# Side-chain swaps in a minibinder against probable inactive acireductone dioxygenase 1

A glutamine that hydrogen-bonded to the binder's backbone marked the site on the target, probable inactive acireductone dioxygenase 1 from Rhabditida. It lay on a strand, near a helix bearing hydrophobic residues and lysines.

Target: MQIWHMEPFPCGDRRLPHHVFPPKKITTTQLGQLAGVQYYKVDLDDTASMKKRLSAVKTEKNVTFTDMFTVSETMLEFDDKMEQFYEPQVQKEDVISLVVEGTCYYDVEPEDDSWIRVQVEKGDLIVIPKGLSHRFTTTPQNFVKIQRFFSRKVEGNQG

Starting binder, 65 residues: LSSSELLERLYELIRKRGYEARIEGDYIIAPGDNLMSALHEIEEYEGIPFVDVVVDGKFIIFIDD

The two are predicted to dock like this:
Amino acid sequence: MQIWHMEPFPCGDRRLPHHVFPPKKITTTQLGQLAGVQYYKVDLDDTASMKKRLSAVKTEKNVTFTDMFTVSETMLEFDDKMEQFYEPQVQKEDVISLVVEGTCYYDVEPEDDSWIRVQVEKGDLIVIPKGLSHRFTTTPQNFVKIQRFFSRKVEGNQG
Amino acid sequence: LSSSELLERLYELIRKRGYEARIEGDYIIAPGDNLMSALHEIEEYEGIPFVDVVVDGKFIIFIDD
């Protein structure tokens, strides 16, 4: 998982890195301090590690159900959906996402117009706290599979 | 019930619903991506504590002990 401050007024393709210049990367500890975002590494090649991590998350977050959120170029209305996913939003519950394939960006806005971009990769579990403004996109590869975890039955959650 | 007994019970419930599955030591592997609704129903109705992840198009399912 890589994390950086975004340039203040990014132009062009949202799926480009958009680092501030010069680049300003931050640690997972700093992300937690700045935005309250939590990170868990899930080793998808180690079943004992997966069980331990997933059990801990399920207990800590009172997870009651999961789904699979997949983004690919072949999905219906791809361009319109990608625009929709990038609209800043706030959720009433924590956003809990495990990337099982591909890569995505979650951007978080702990201060107005000040975005932190989180590159979430295979085996990264991110928790975006309820009430935090965030948005979603992919990298230029246009592909990610995300297992999402919910503490309540949620209809139509987009990411 | 023990973790192995719960795992066997979960396996039987998955198979009873018509899904392929196998037990690998202390976890279940089930191919396909259409099992999520069935797993949700099993957890809600039977109360078996488990966690799952989908990797490479397969469910990996653990008893949550």

All structures, and all judgments of whether a swap helped, harmed or preserved binding, were computed rather than measured. The binder's third strand met both that glutamine, target Gln147, and the target helix, while its second helix lay against target Phe65, Asp67 and Met68. Each mutant was made from and compared with the current lead, initially the starting binder.

(1) The first mutant combined P31V, in a loop with no consistent target contact, and V55I, where the third-strand valine touched target Leu44. Predicted binding was stronger, and both swaps were carried forward. Ile55 reached target Met50 as well as Leu44, while Val31 made no lasting contact. The added hydrophobic packing was the likelier cause, although neither swap was tested alone.

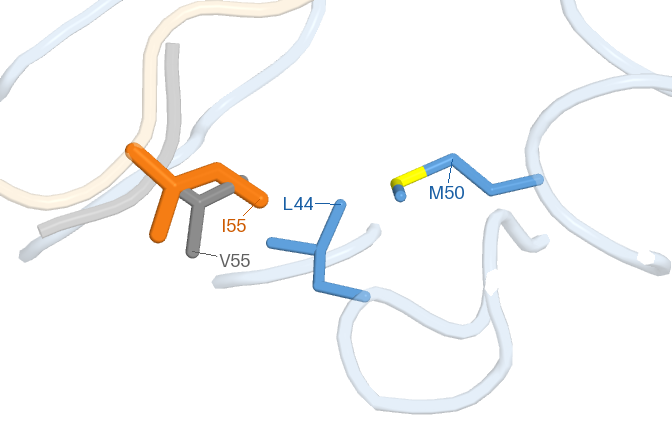
V55I, with the old side chain gray, the new one orange, and target Leu44 and Met50 blue. Each close-up shows one of several predicted models, with close polar atoms joined by dashes; the text follows the consensus of the predictions, so the two can differ.

(2) Y27N replaced a second-strand tyrosine resting on target Thr47, and V53L a third-strand valine against target Met50 and Leu54. The result was a large predicted loss. Asn27 only grazed Thr47, Leu53 lay instead against target Leu98, Val100 and Gln147, and binder Ile60 lost Met50. Either swap could have loosened the hold on the target helix.

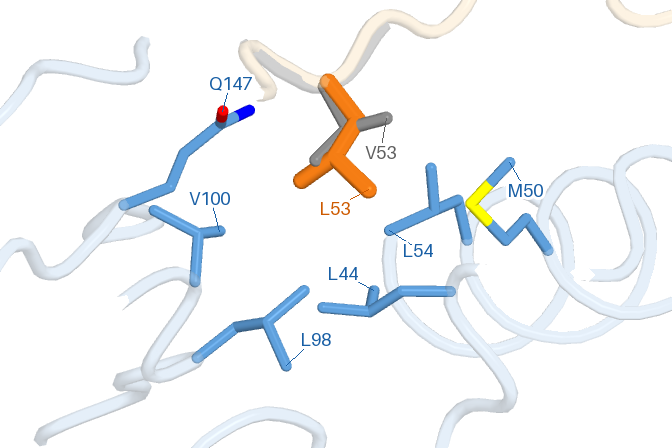
V53L among target Met50, Leu54, Leu98, Val100 and Gln147.

(3) V53I and I60K changed two residues touching target Met50: Val53, which also met Leu54, and Ile60 on the fourth strand. Predicted binding was essentially unchanged, and neither swap was kept. Ile53 added target Leu98 and Val100, Lys60 only brushed Thr47 and Met50, and binder His40 gained a hydrogen bond to the target Thr64 backbone. Gains and losses may have cancelled.

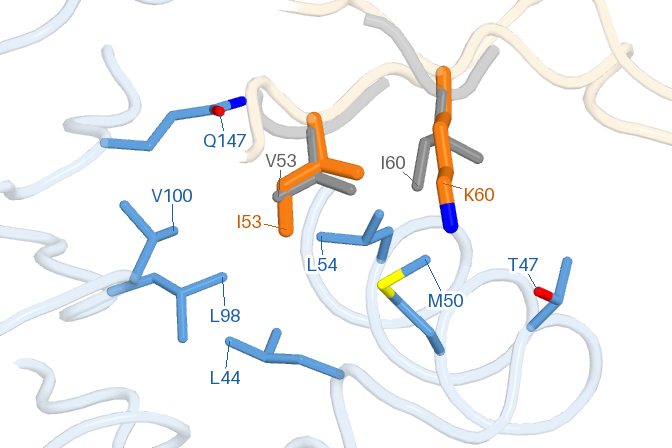
V53I and I60K with target Thr47, Met50, Leu54, Leu98 and Val100.

(4) H40N was paired with V53P. His40, on the binder's second helix, had touched target Phe65 and Thr66 and hydrogen-bonded to the latter's backbone; Val53 had met Met50 and Leu54. The modelled interaction got weaker. Asn40 kept the bond but lost the Thr66 packing, and Pro53 retained valine's contacts. Proline suits strands poorly, so either swap could have contributed.

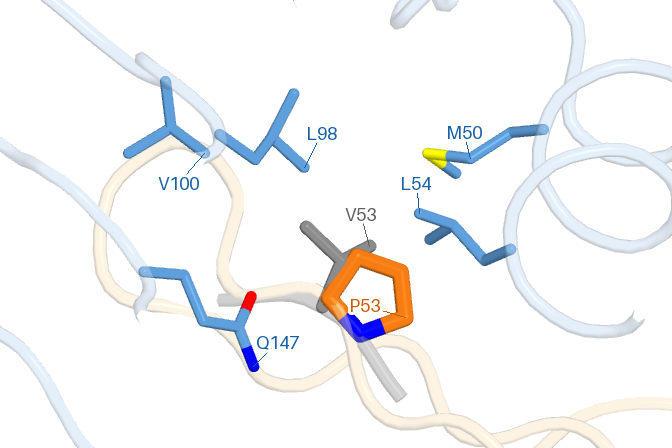
V53P near target Met50, Leu54 and Gln147.

(5) V51L lengthened a third-strand side chain lying against target Leu54 and Lys58. This mutant was inferior by the score. Leu51 additionally touched target Ser55, but the salt bridge from binder Glu43 to Lys58 disappeared, suggesting that the extra bulk displaced the lysine.

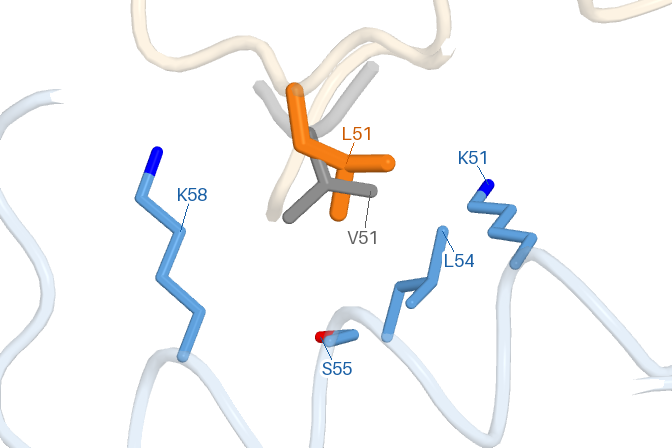
V51L beside target Leu54, Ser55 and Lys58.

(6) H40V and V53F replaced the histidine on target Phe65 and Thr66 and the valine on Met50 and Leu54. Predicted binding was far weaker. The binder could not be placed reliably, so no contacts were available to explain the result.

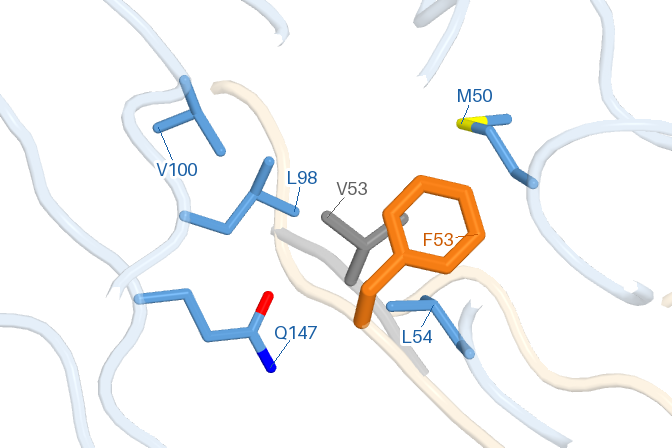
V53F with target Met50, Leu54, Leu98 and Val100.

(7) V53Y changed the same valine, while I63Q changed a fourth-strand residue that scarcely reached target Lys51. A predicted loss followed. Tyr53 kept Met50 and Leu54 and added packing and a hydrogen bond at target Leu44, but binder Ile55 and Ile60 both lost Met50. The ring probably crowded its neighbours. Gln63 remained marginal to the interface.

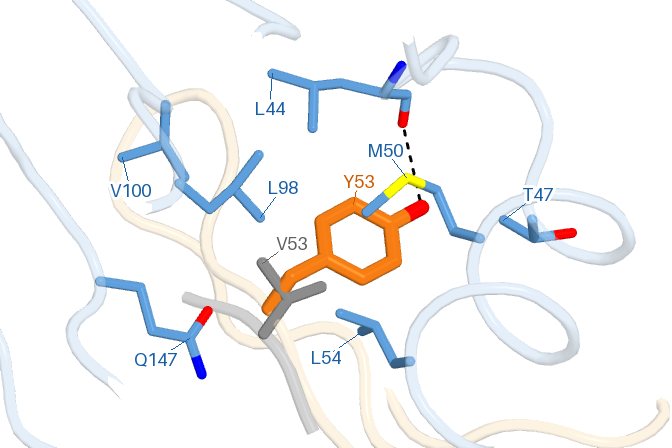
V53Y among target Leu44, Met50 and Leu54.

(8) H40I replaced the histidine on target Phe65 and Thr66, and F50D a third-strand residue whose backbone hydrogen-bonded to target Lys58. The mutant was far inferior by the score. No dependable binding geometry emerged, leaving the cause unresolved, although β-branched isoleucine is not ideal in helices, nor aspartate in strands.

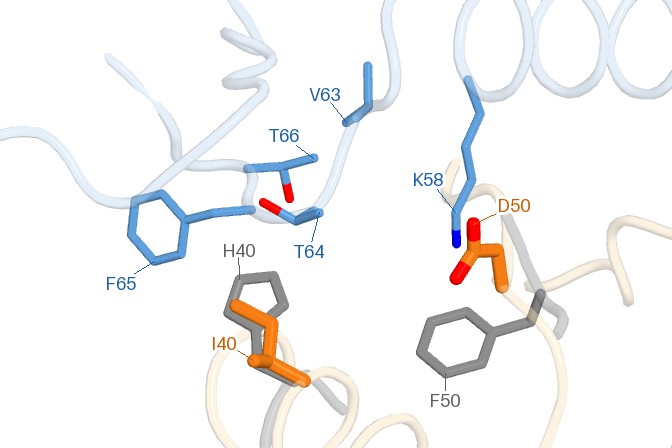
H40I and F50D, overlaid on the current lead's pose, with target Lys58, Phe65 and Thr66.

(9) Y27N alone removed the aromatic ring from target Thr47. The modelled interaction got much weaker. Asn27 hardly reached the threonine, suggesting that the ring's packing mattered. This swap was also sufficient to account for the loss in mutant 2, leaving the effect of V53L uncertain.

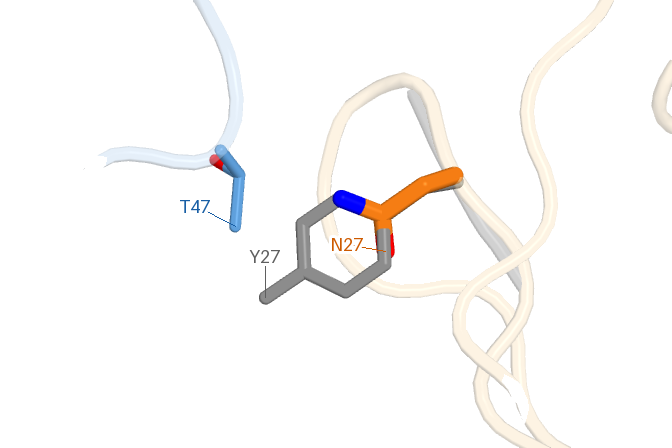
Y27N opposite target Thr47.

(10) D52N neutralized a third-strand aspartate whose backbone hydrogen-bonded to target Gln147. It gave a predicted gain and entered the current lead. Asn52 kept that bond and added a side-chain hydrogen bond to the same glutamine. The new bond, the removal of charge, or both could have been responsible.

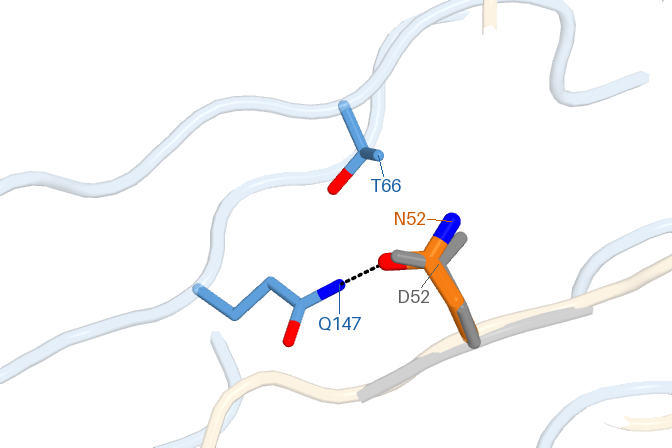
D52N beside target Thr66 and Gln147.

(11) V51D and N52R introduced charges where valine had covered target Leu54 and Lys58 and asparagine had bonded to Gln147. Predicted binding was much weaker. Asp51 lost Leu54 and barely reached Lys58, while Arg52 traded the side-chain bond for contact with target Thr66. Binder Phe50 lost its bond to Lys58, and binder Phe62 left target Thr47 and Met50. A carboxylate facing Leu54 plausibly unsettled the packing, although the arginine may have contributed.

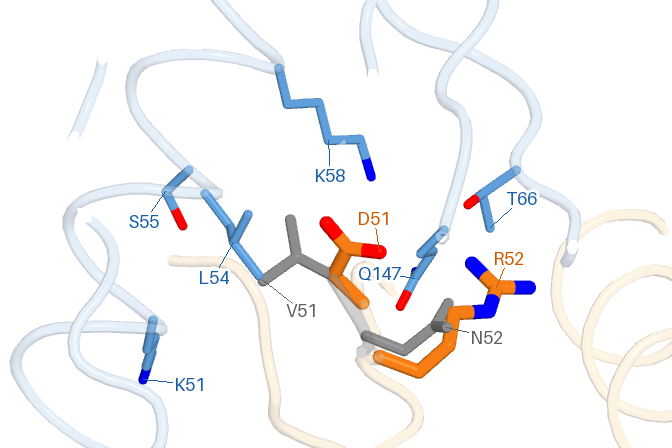
V51D and N52R with target Leu54, Lys58, Thr66 and Gln147.

(12) M36T shortened a second-helix methionine lying on target Thr66 and Asp67, and D64R reversed the charge of a loop residue hydrogen-bonded to target Ser55. The pair was inferior by the score. Thr36 only skimmed Thr66, and Arg64 lost the bond and approached the positive target Lys58. Binder Asn52 also lost its side-chain bond, and Val53 its contact with target Met50. Reduced packing and charge repulsion were both plausible causes.

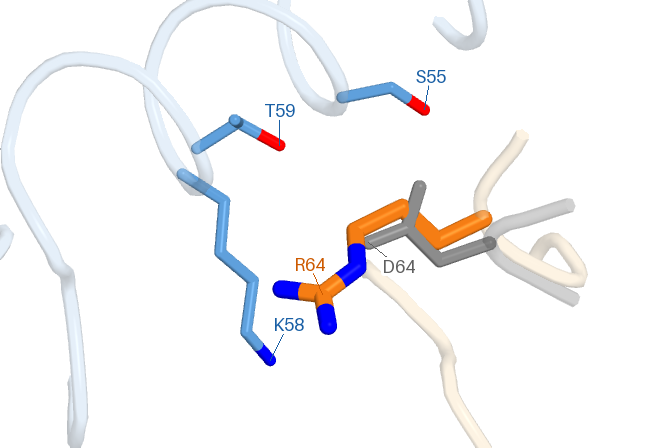
D64R near target Ser55, Lys58 and Thr59.

(13) Y27Q replaced the tyrosine on target Thr47, and V54W a third-strand valine that touched target Met68 and bonded through its backbone to Gln147. The predicted loss was large. Trp54 preserved both contacts, whereas Gln27 made little contact with Thr47. The resemblance to Y27N implicated the missing tyrosine, without clearing the tryptophan.

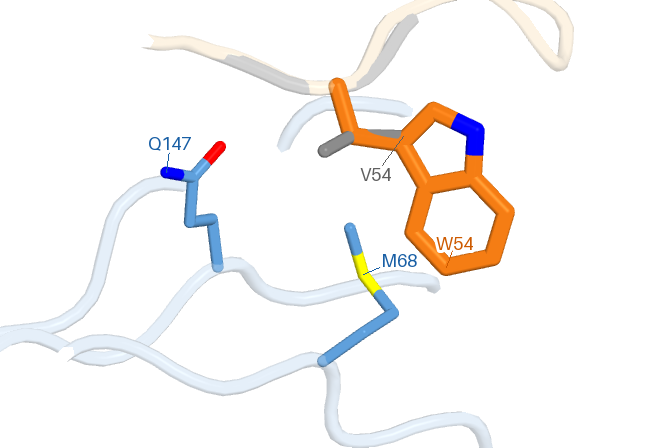
V54W beside target Met68 and Gln147.

(14) H40Q altered the histidine against target Phe65, and N52E the asparagine bonded to target Gln147. The modelled interaction weakened. Gln40 still touched Phe65, while Glu52 kept the backbone bond but turned its side-chain bond to target Thr66. A penalty for restoring negative charge would agree with mutant 10, but the swaps were not separated.

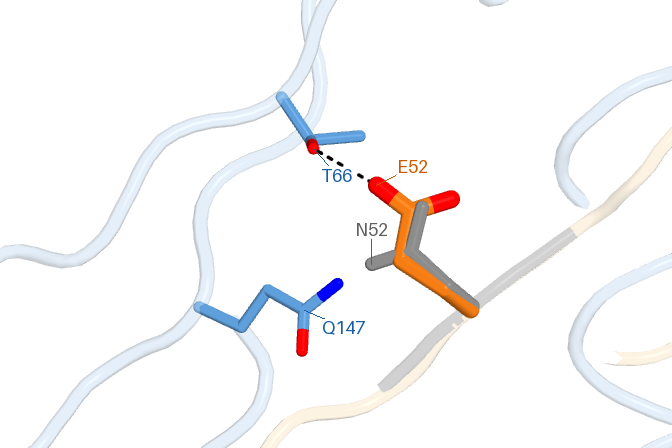
N52E with target Thr66 and Gln147.

(15) F62N replaced a fourth-strand ring spanning target Thr47, Met50 and Lys51. Predicted binding was weaker. Asn62 retained only Lys51, and was presumably too small and polar to cover this face of the helix.

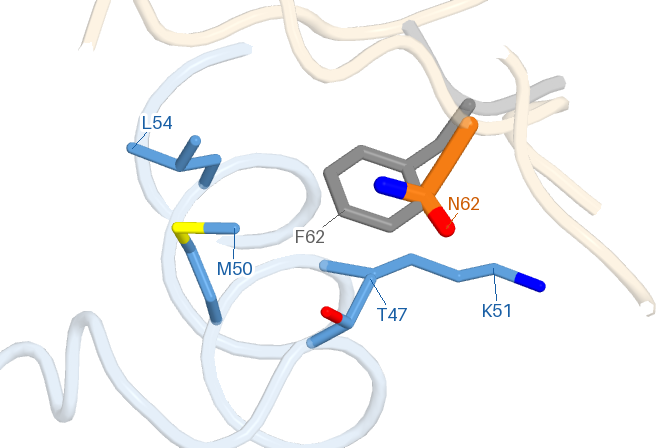
F62N opposite target Thr47, Met50 and Lys51.

(16) F50I and N52M changed residues whose backbones bonded to target Lys58 and Gln147, respectively; Asn52 had also bonded through its side chain. The mutant was superior by the score and became the current lead. Both backbone bonds persisted, and binder Val51 shifted from target Lys58 to Ser55. The side-chain bond was gone, suggesting that neutrality at position 52 mattered more. The contacts did not clearly explain the gain or assign it to either swap.

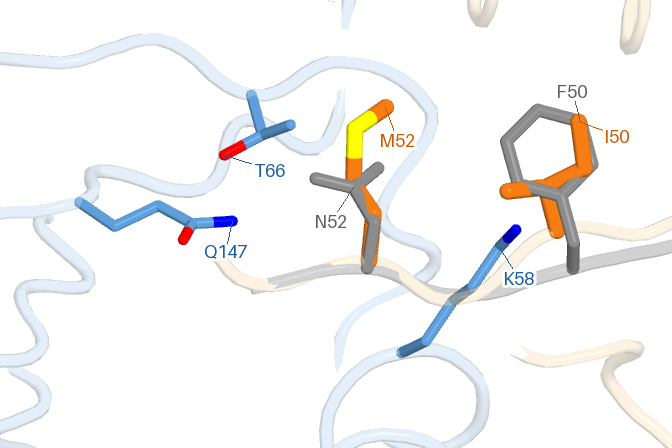
F50I and N52M with target Lys58, Thr66 and Gln147.

(17) E43Q neutralized the second-helix glutamate salt-bridged to target Lys58, and D64S the aspartate bonded to target Ser55. Predicted binding stayed about level, and the current lead was retained. Gln43 hydrogen-bonded to Lys58 and the target Thr64 backbone, Ser64 touched Lys58, and binder Asp26 gained a salt bridge to target Lys51. These contacts may have compensated for those lost.

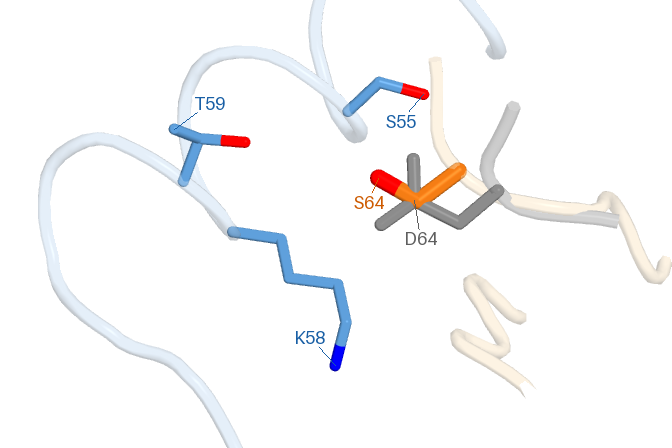
D64S near target Ser55, Lys58 and Thr59.

Mutant 16 was the best overall and far superior to the start by the score. It carried P31V, F50I, D52M and V55I, and its interface was predicted with confidence.

Final binder: LSSSELLERLYELIRKRGYEARIEGDYIIAVGDNLMSALHEIEEYEGIPIVMVVIDGKFIIFIDD

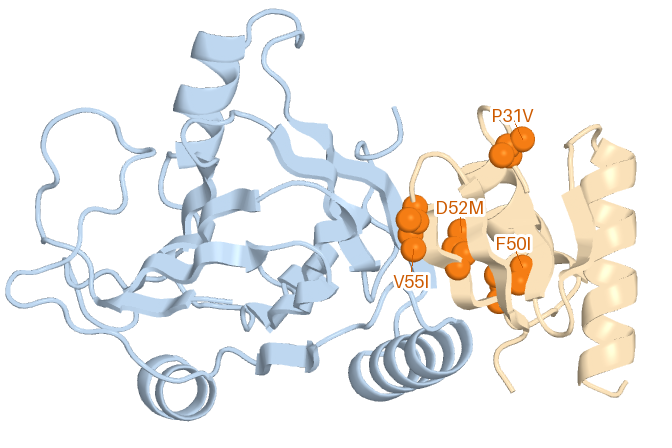
The final complex, with the target pale blue, the binder pale orange, and side chains differing from the start as orange spheres.

The predictions favored a binder strand whose backbone bonded to target Lys58 from position 50 and to Gln147 from positions 52 and 54, with an uncharged side chain at 52. Binder Val51, Val53, Ile55 and Ile60 supplied compact aliphatic packing around target Met50 and Leu54, and aromatic Tyr27 and Phe62 covered the helix around Thr47. Binder Met36 and His40 lay along target Phe65 to Asp67, although neither was tested alone. At the edge, binder positions 43 and 64 accepted acidic or neutral polar residues.

The predictions most clearly disfavored small polar replacements for the rings at 27 and 62, and leucine at 51. Paired swaps also argued, less directly, against charge at 51 or 52, aromatics or proline at 53, β-branched residues at 40, and a positive charge beside target Lys58.